# A nanobody against a DUF433 domain-containing protein

A glutamate on a helix of the target, a DUF433 domain-containing protein from Acidobacteriota, stood out at this site: surrounded by tyrosines, it offered a negative charge amid aromatic surface. The starting nanobody met it with arginines from CDR2 and CDR3.

Target: MAQRKPSIKTKRGNPSTHEMVREIYEGKVYEYYPLGEYVVAARGVCGGRPTPKYTRMDARWVIGYLKLGRTAEDLAAAHGVPVEAIHEVVKLQSAYDYEKSYV

Starting binder: EVQLVESGGGLVQAGGSLGLSCSASGLISIIIFMGWYRQAPGKQREFVARIVFYIEPKYADTVKGRFTISRDNAKNTVYLQMNSLKPEDTAVYYCSSLDIDLRRYWGQGTLVTVSS

The two are predicted to dock like this:
Amino acid sequence: MAQRKPSIKTKRGNPSTHEMVREIYEGKVYEYYPLGEYVVAARGVCGGRPTPKYTRMDARWVIGYLKLGRTAEDLAAAHGVPVEAIHEVVKLQSAYDYEKSYV
Amino acid sequence: EVQLVESGGGLVQAGGSLGLSCSASGLISIIIFMGWYRQAPGKQREFVARIVFYIEPKYADTVKGRFTISRDNAKNTVYLQMNSLKPEDTAVYYCSSLDIDLRRYWGQGTLVTVSS
Repeated sequence: MAQRKPSIKTKRGNPSTHEMVREIYEGKVYEYYPLGEYVVAARGVCGGRPTPKYTRMDARWVIGYLKLGRTAEDLAAAHGVPVEAIHEVVKLQSAYDYEKSYV
Repeated sequence: EVQLVESGGGLVQAGGSLGLSCSASGLISIIIFMGWYRQAPGKQREFVARIVFYIEPKYADTVKGRFTISRDNAKNTVYLQMNSLKPEDTAVYYCSSLDIDLRRYWGQGTLVTVSS
């Protein structure tokens, strides 16, 4: 029988308090800030950079693979995440690029 | 309504230190960048420092090694510790943030005056 998986959707935090969500994942504490429906900034994962929940998919290398011609669908399938998570990573990277060019 | 409120500005002697803080309230979306800009009289506003959650900060070259930005995500508050202050650091310091929907917010500013 397939093992039941935890939800890959983030729990909505209160933006006013911005508290970390705390879960138990694979027997360990998993703490994160939700950045979207599927993407988080998780404690101890990629230096706190955005990743799809429960993954180590650094947003920077996701963008790099897309620029090299991988599709969002292919990346999502290869890493077992919804394609919407890849779209959220792209949106976050757009905000980073906007901020980097803002003077 | 989203509001950024700076505090901690004032008059300080050259070589001294000063700490600024900025608290965000009324948030409707996730804030991904918080940072500081400054504007001296007669000059264009310039970037000072920015931080993304608790990831490594970025600084303007003119303040590296003297200023430290940090963030308390639970309080939606960003701090700027300014050490080894120079008269050239005299400016109005503005807190700024960018949310995930690319909306930029600004505080009212806090004056820092560094006397020689």

All structures and binding changes here were predicted by computation, not observed. Numbering runs sequentially along each chain, without an antibody scheme. Each mutant was built on, and compared with, the current lead, initially the starting binder.

## p.Val52Ile

The predicted interface after p.Val52Ile was about as stable as before. In CDR2, valine had only grazed target Tyr96, whereas the larger isoleucine rested against it. Binder Asn76 also gained a hydrogen bond to target His18, but the swap was not kept.

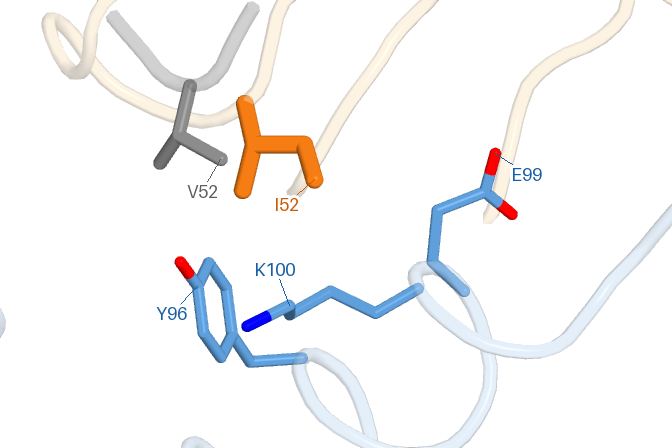
The p.Val52Ile swap, with the old side chain in gray, the new in orange, and target Tyr96, Glu99 and Lys100 in blue. Throughout, dashed lines are the polar contacts of just the one model drawn; a bond that most other predictions lack is treated as absent in the text.

## p.Leu27Ile, p.Phe33Tyr, p.Phe53His and p.Leu98Met

Together, p.Leu27Ile, p.Phe33Tyr, p.Phe53His and p.Leu98Met were predicted to leave the binder holding far less tightly. No reliable pose emerged. The original residues, spread over all three CDRs, had covered target Pro15, Leu35, Tyr96 and Tyr98, among others. Added polarity may have suited these surfaces poorly, but no single swap could be blamed.

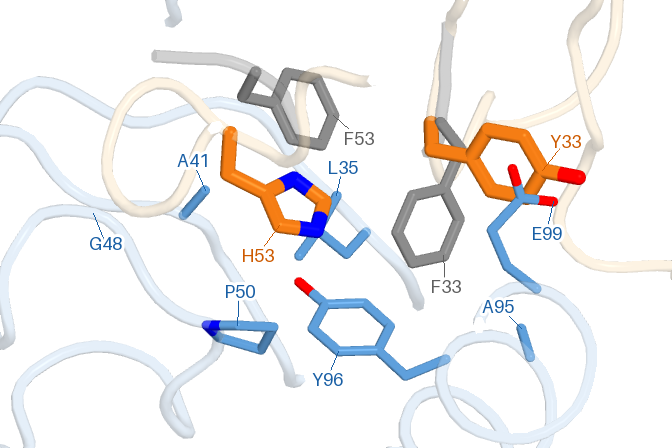
The p.Phe53His and p.Phe33Tyr swaps overlaid on the earlier pose, near target Leu35, Pro50, Tyr96 and Glu99.

## p.Ile55Leu, p.Lys58Glu and p.Ile100Leu

Against the current lead, the p.Ile55Leu, p.Lys58Glu and p.Ile100Leu mutant was judged better in predicted binding. In CDR2, Lys58 had lacked a steady partner, while glutamate formed a salt bridge with target Lys100. Binder Leu55 kept target Gly48 and added Tyr96, and CDR3 Leu100 kept target Leu92 and added Lys91. Complementary charge and better fit may both have contributed. All three swaps were carried forward.

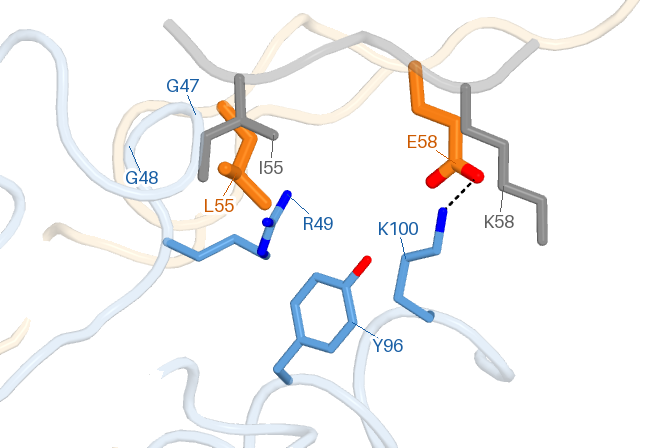
The p.Ile55Leu and p.Lys58Glu swaps with target Gly48, Tyr96 and Lys100.

## p.Phe53Met, p.Glu58Asp, p.Leu98Gly and p.Leu100Pro

The p.Phe53Met, p.Glu58Asp, p.Leu98Gly and p.Leu100Pro mutant was expected to bind more weakly than the current lead. In CDR2, methionine retained the ring's partners and aspartate retained the salt bridge. In CDR3, however, Gly98 gave up target Ala95, Tyr98 and Glu99, and binder Pro100 lost target Lys91. Reduced packing along the helix was a plausible cause.

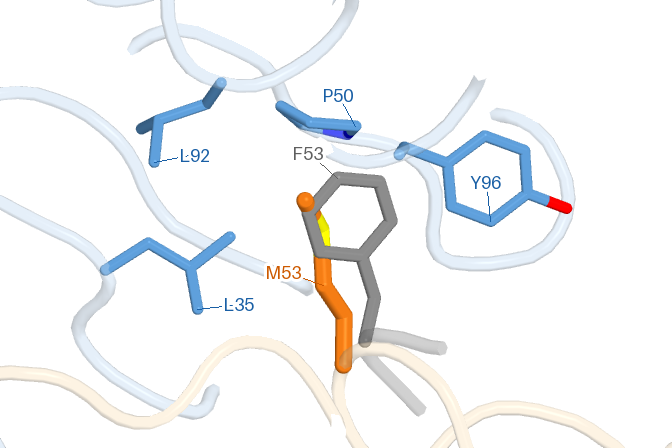
The p.Phe53Met swap among target Leu35, Pro50, Leu92 and Tyr96.

## p.Arg50His, p.Tyr54Leu and p.Arg104Asn

When p.Arg50His, p.Tyr54Leu and p.Arg104Asn were modeled, the complex was greatly destabilized. The binder could not be placed with confidence. Its Arg50 (CDR2) and Arg104 (CDR3) had both paired with target Glu99, the helix glutamate, while its Tyr54 had lain against target Tyr33 and Leu35. Shorter, largely neutral side chains probably could not stand in for the arginines.

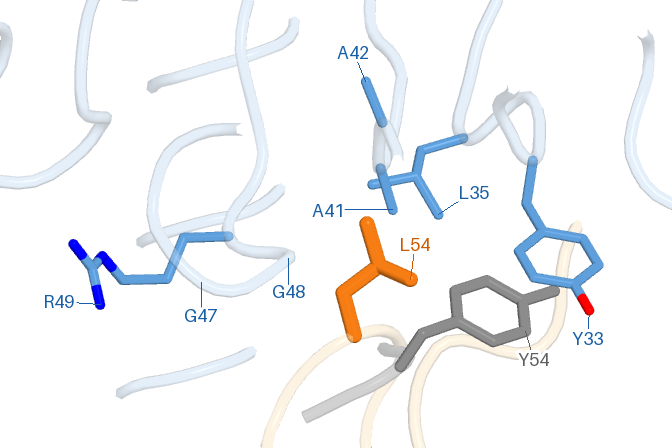
The p.Tyr54Leu swap overlaid on the earlier pose, near target Tyr33, Leu35 and Ala41.

## p.Asp101Ser

Predicted binding with p.Asp101Ser held roughly level. This CDR3 aspartate had formed a salt bridge with target Lys91, and serine found no lasting partner. The bridge apparently contributed little, as often happens where water competes for the charges. The current lead stayed.

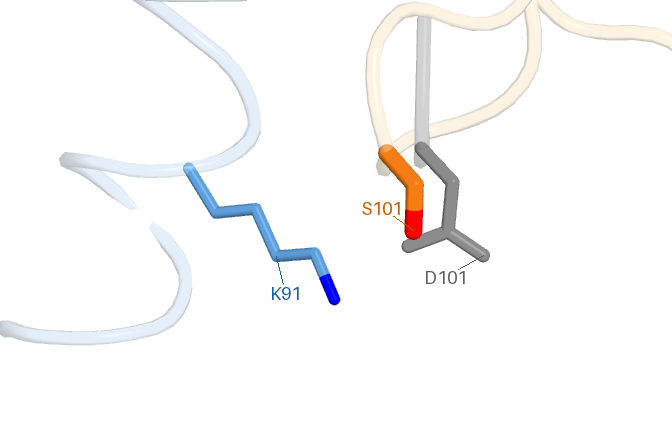
The p.Asp101Ser swap beside target Lys91.

## p.Leu98Asp

The modeled interface after p.Leu98Asp was far less stable. Leucine in CDR3 had nestled against target Ala95, Tyr98 and Glu99, and the mutant had no dependable pose. Aspartate likely cost twice, removing hydrophobic surface and bringing negative charge near the glutamate.

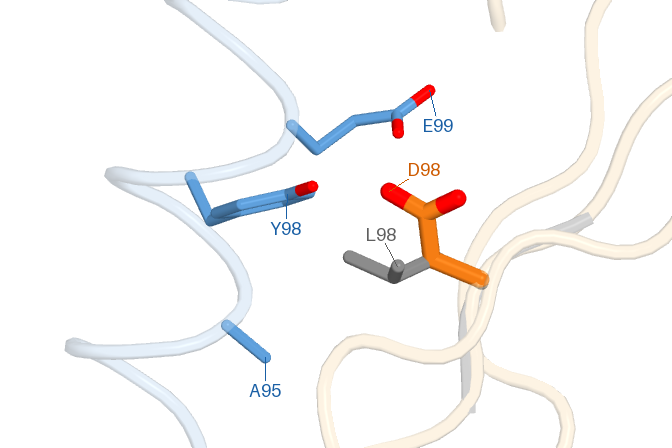
The p.Leu98Asp swap overlaid on the earlier pose, near target Ala95, Tyr98 and Glu99.

## p.Arg104Leu

By prediction, p.Arg104Leu left the binder attached far less tightly. No convincing placement was found. The CDR3 arginine had bridged to target Glu99 while lying against target Tyr102. Leucine offers neither that charge nor that reach, so hydrophobicity alone seemed insufficient here.

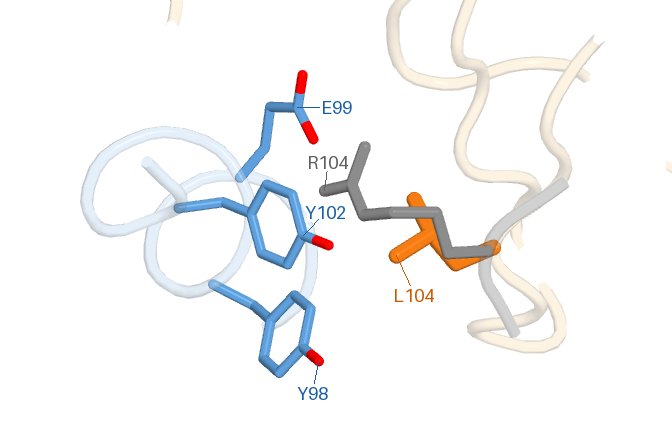
The p.Arg104Leu swap overlaid on the earlier pose, near target Tyr98, Glu99 and Tyr102.

## p.Asp101Glu

The p.Asp101Glu mutant was judged about equivalent to the current lead in computed binding. The longer acid preserved the salt bridge from CDR3 to target Lys91 and was not adopted. Together with the serine result, this suggested a tolerant position.

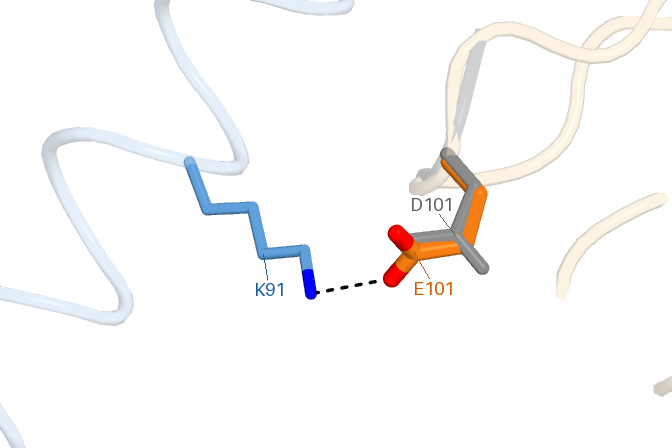
The p.Asp101Glu swap beside target Lys91.

## p.Phe53Tyr, p.Glu58Ser and p.Arg104Tyr

The p.Phe53Tyr, p.Glu58Ser and p.Arg104Tyr mutant was expected to show much weaker binding. Its pose was unresolved. The swaps removed charged partners of target Lys100 and Glu99, and added a hydroxyl where CDR2 had met target Leu35, Pro50, Leu92 and Tyr96. Losing binder Arg104 might have sufficed, given the earlier leucine result.

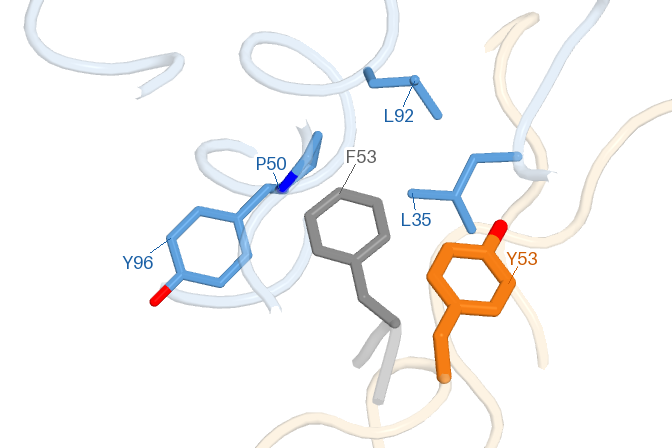
The p.Phe53Tyr swap overlaid on the earlier pose, among target Leu35, Pro50, Leu92 and Tyr96.

## p.Tyr54Asp, p.Glu58Asp, p.Leu98Ile and p.Leu102Phe

When p.Tyr54Asp, p.Glu58Asp, p.Leu98Ile and p.Leu102Phe were modeled, the complex was destabilized. The binder sat differently, its Asp54 forming a hydrogen bond with target Tyr33 and a salt bridge with target Arg43. Meanwhile binder Asp58 lost target Lys100, and both swapped CDR3 residues left target Tyr98. The new polar contacts apparently did not repay those losses.

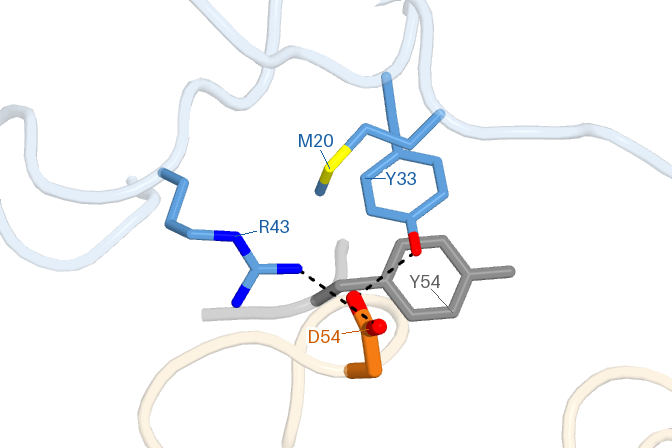
The p.Tyr54Asp swap near target Met20, Tyr33 and Arg43, with the old binder overlaid on the new pose.

## p.Val52Ile on the current lead

Predicted binding with p.Val52Ile improved this time. Valine had touched only target Tyr96, whereas isoleucine also reached Glu99 and Lys100. The swap was kept, although binder Arg50 lost its salt bridge to target Glu99. The nearby CDR2 swaps at 55 and 58 may have positioned the extra methyl group usefully: a swap's value can depend on its background.

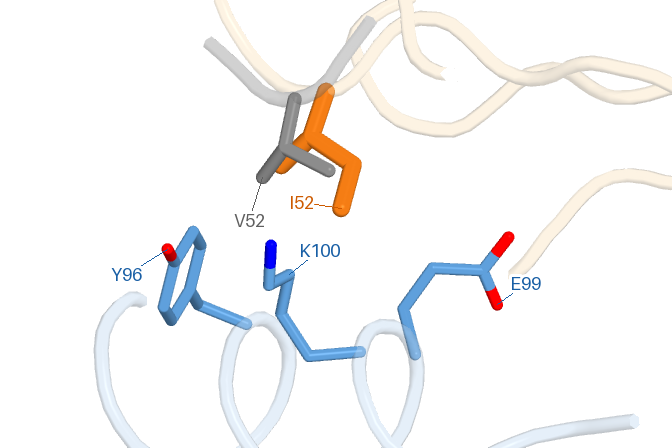
The p.Val52Ile swap with target Tyr96, Glu99 and Lys100.

## p.Ile28Gln

The interface after p.Ile28Gln was predicted to be much less stable. This CDR1 isoleucine had made no persistent target contact, and glutamine merely brushed target Pro15. Yet the pose shifted: binder Ile52 lost target Glu99 and Lys100, while binder Arg50 regained its salt bridge and the framework gained hydrogen bonds. These mixed changes did not explain so large a loss.

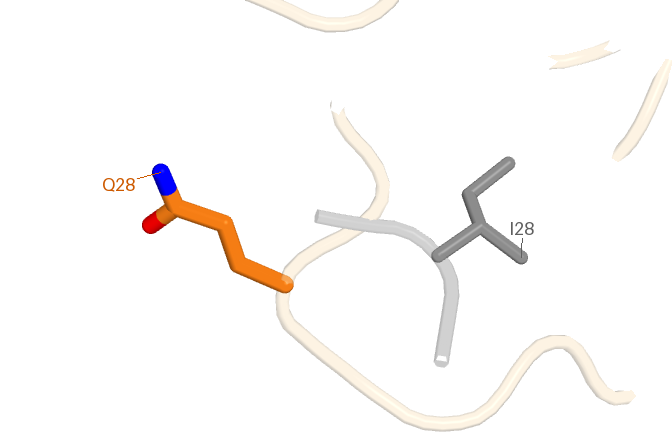
The p.Ile28Gln swap, with the old binder overlaid on the new pose.

## p.Arg50Leu, p.Ile52Pro and p.Tyr54Gln

In the model, p.Arg50Leu, p.Ile52Pro and p.Tyr54Gln left the binder gripping far less tightly. No trustworthy pose remained. Binder Arg50 had hydrogen-bonded to the backbone of target Glu99, Lys100 and Tyr102, which a leucine side chain cannot do. Proline may also have distorted CDR2, and glutamine removed the ring that had covered target Tyr33 and Leu35.

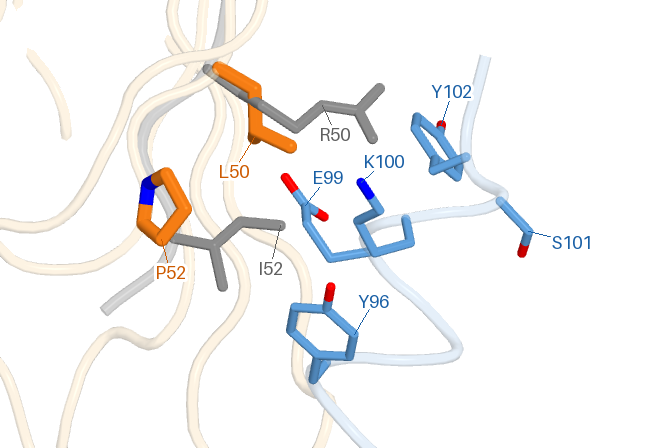
The p.Arg50Leu and p.Ile52Pro swaps overlaid on the earlier pose, near target Tyr96, Glu99, Lys100 and Tyr102.

## p.Ile30Glu, p.Arg50Lys, p.Asp101Leu and p.Arg104Phe

Set against the current lead, the p.Ile30Glu, p.Arg50Lys, p.Asp101Leu and p.Arg104Phe mutant was judged far worse in predicted binding. Its placement was uncertain. CDR1 Ile30 had lacked a stable contact and binder position 101 had seemed tolerant, so suspicion fell on the arginines facing target Glu99. Lysine keeps the charge but not the branched hydrogen-bonding group, and phenylalanine keeps neither.

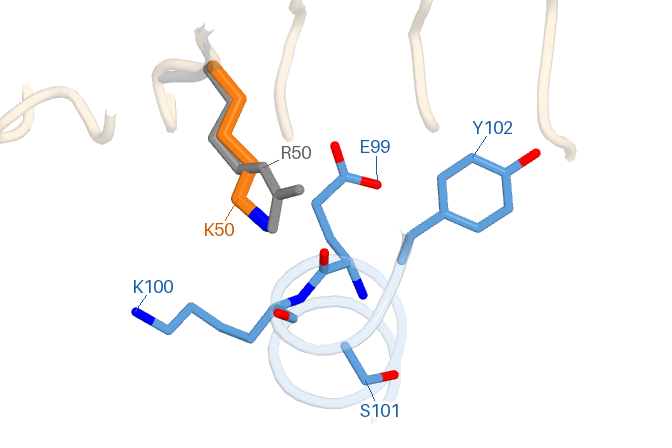
The p.Arg50Lys swap overlaid on the earlier pose, near target Glu99, Lys100 and Tyr102.

## p.Ile28Gln, p.Ile32Val, p.Phe33Thr and p.Asp101Ser

The p.Ile28Gln, p.Ile32Val, p.Phe33Thr and p.Asp101Ser mutant was expected to bind more strongly, and became the current lead. In CDR1, Val32 settled on target Ala95, where isoleucine had only skimmed target Leu35. Binder Thr33 released that alanine but kept target Glu99. Binder Arg50 recovered its salt bridge, though close to the like charge of target Lys100, and binder Tyr54 gained a hydrogen bond to target His18.

Binder Ser101 again gave up target Lys91, and binder Gln28, very damaging alone, was accommodated. Smaller side chains at 32 and 33 may have let the binder seat better, but neither was tested separately.

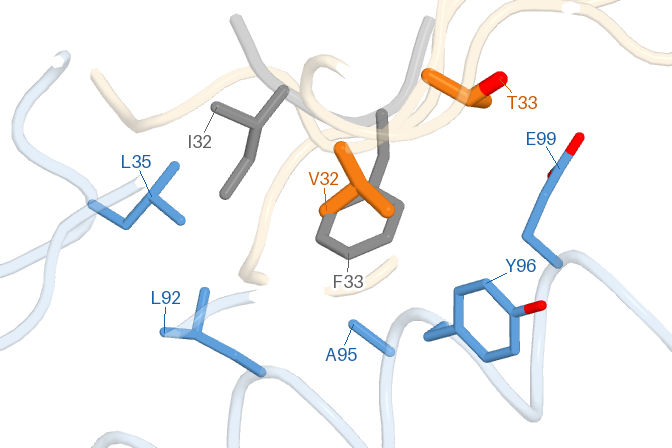
The p.Phe33Thr and p.Ile32Val swaps with target Leu35, Ala95, Tyr96 and Glu99.

## p.Ile30Val

When p.Ile30Val was modeled, the complex was essentially unaffected. Either CDR1 side chain leaned on target Leu35, so the extra methyl group seemed dispensable. Isoleucine stayed.

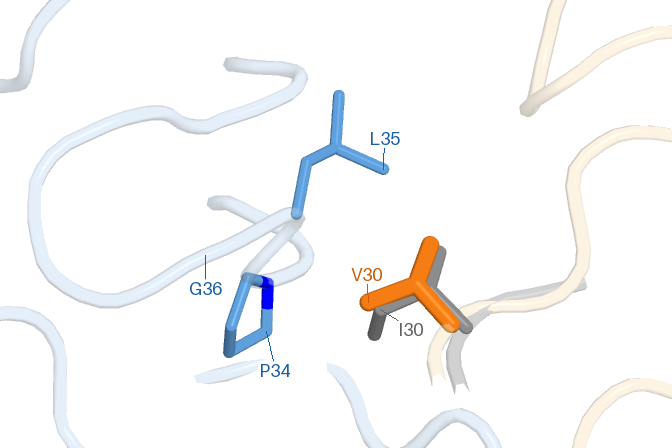
The p.Ile30Val swap beside target Pro34, Leu35 and Gly36.

## p.Tyr54Lys, p.Leu55Lys, p.Glu58Asp and p.Leu100Ile

Predicted binding with p.Tyr54Lys, p.Leu55Lys, p.Glu58Asp and p.Leu100Ile worsened sharply. Binder Lys54 lost the tyrosine's hold on target His18, Tyr33, Leu35 and Ala41, and binder Lys55 left target Gly48, Arg49 and Tyr96. The other swaps kept their partners, pointing to the CDR2 lysines as the likely cause: flexible, charged chains had replaced well-fitted packing groups.

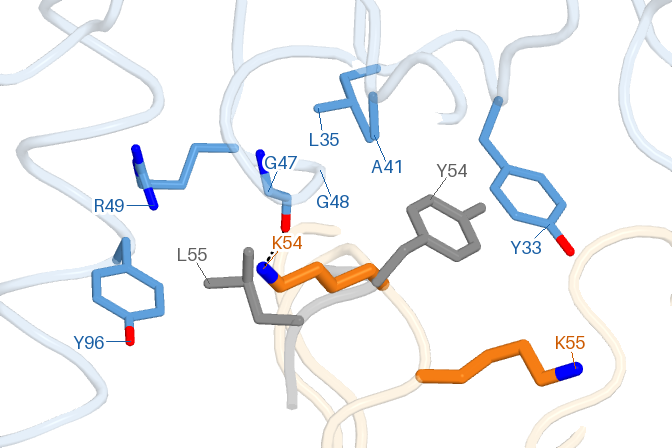
The p.Tyr54Lys and p.Leu55Lys swaps with target Tyr33, Leu35, Gly48, Arg49 and Tyr96.

## The final design

The best design combined p.Ile28Gln, p.Ile32Val, p.Phe33Thr, p.Val52Ile, p.Ile55Leu, p.Lys58Glu, p.Ile100Leu and p.Asp101Ser. Its predicted binding was far better than the starting binder's, and its interface was modeled with confidence.

Final binder: EVQLVESGGGLVQAGGSLGLSCSASGLQSIIVTMGWYRQAPGKQREFVARIIFYLEPEYADTVKGRFTISRDNAKNTVYLQMNSLKPEDTAVYYCSSLDLSLRRYWGQGTLVTVSS

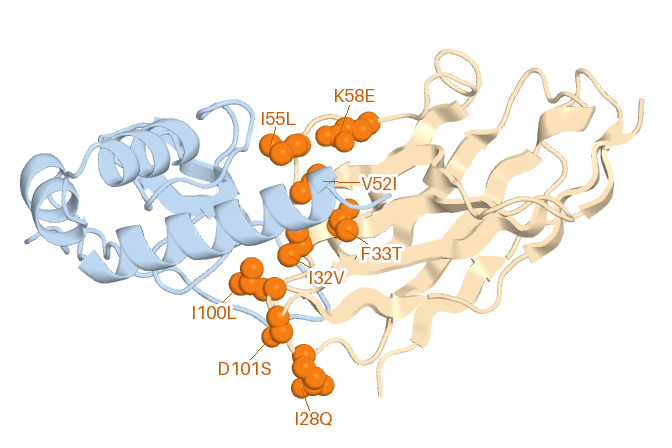
The whole final complex, with the target in pale blue, the binder in pale orange and side chains that differ from the start as orange spheres.

## What this target wants from a binder

The predictions favored arginines at binder positions 50 and 104, facing target Glu99, although only Arg104 was tested alone. Along the same helix they favored aliphatic packing: binder Ile52 and Leu55 on target Tyr96, binder Leu98 on target Tyr98, and binder Leu100 on target Lys91 and Leu92.

Evidence from combined swaps also favored glutamate at binder position 58 opposite target Lys100, small side chains at 32 and 33, and the CDR2 aromatics, with Phe53 against target Pro50 and Leu92 and Tyr54 against target His18, Tyr33 and Leu35. Binder position 101 did not need its charge, and position 30 accepted valine.

The predictions argued against replacing either arginine, putting an acid at binder position 98, or introducing charges at 54 and 55. Glutamine at 28 was acceptable only alongside its companion swaps, so it should not be transferred alone.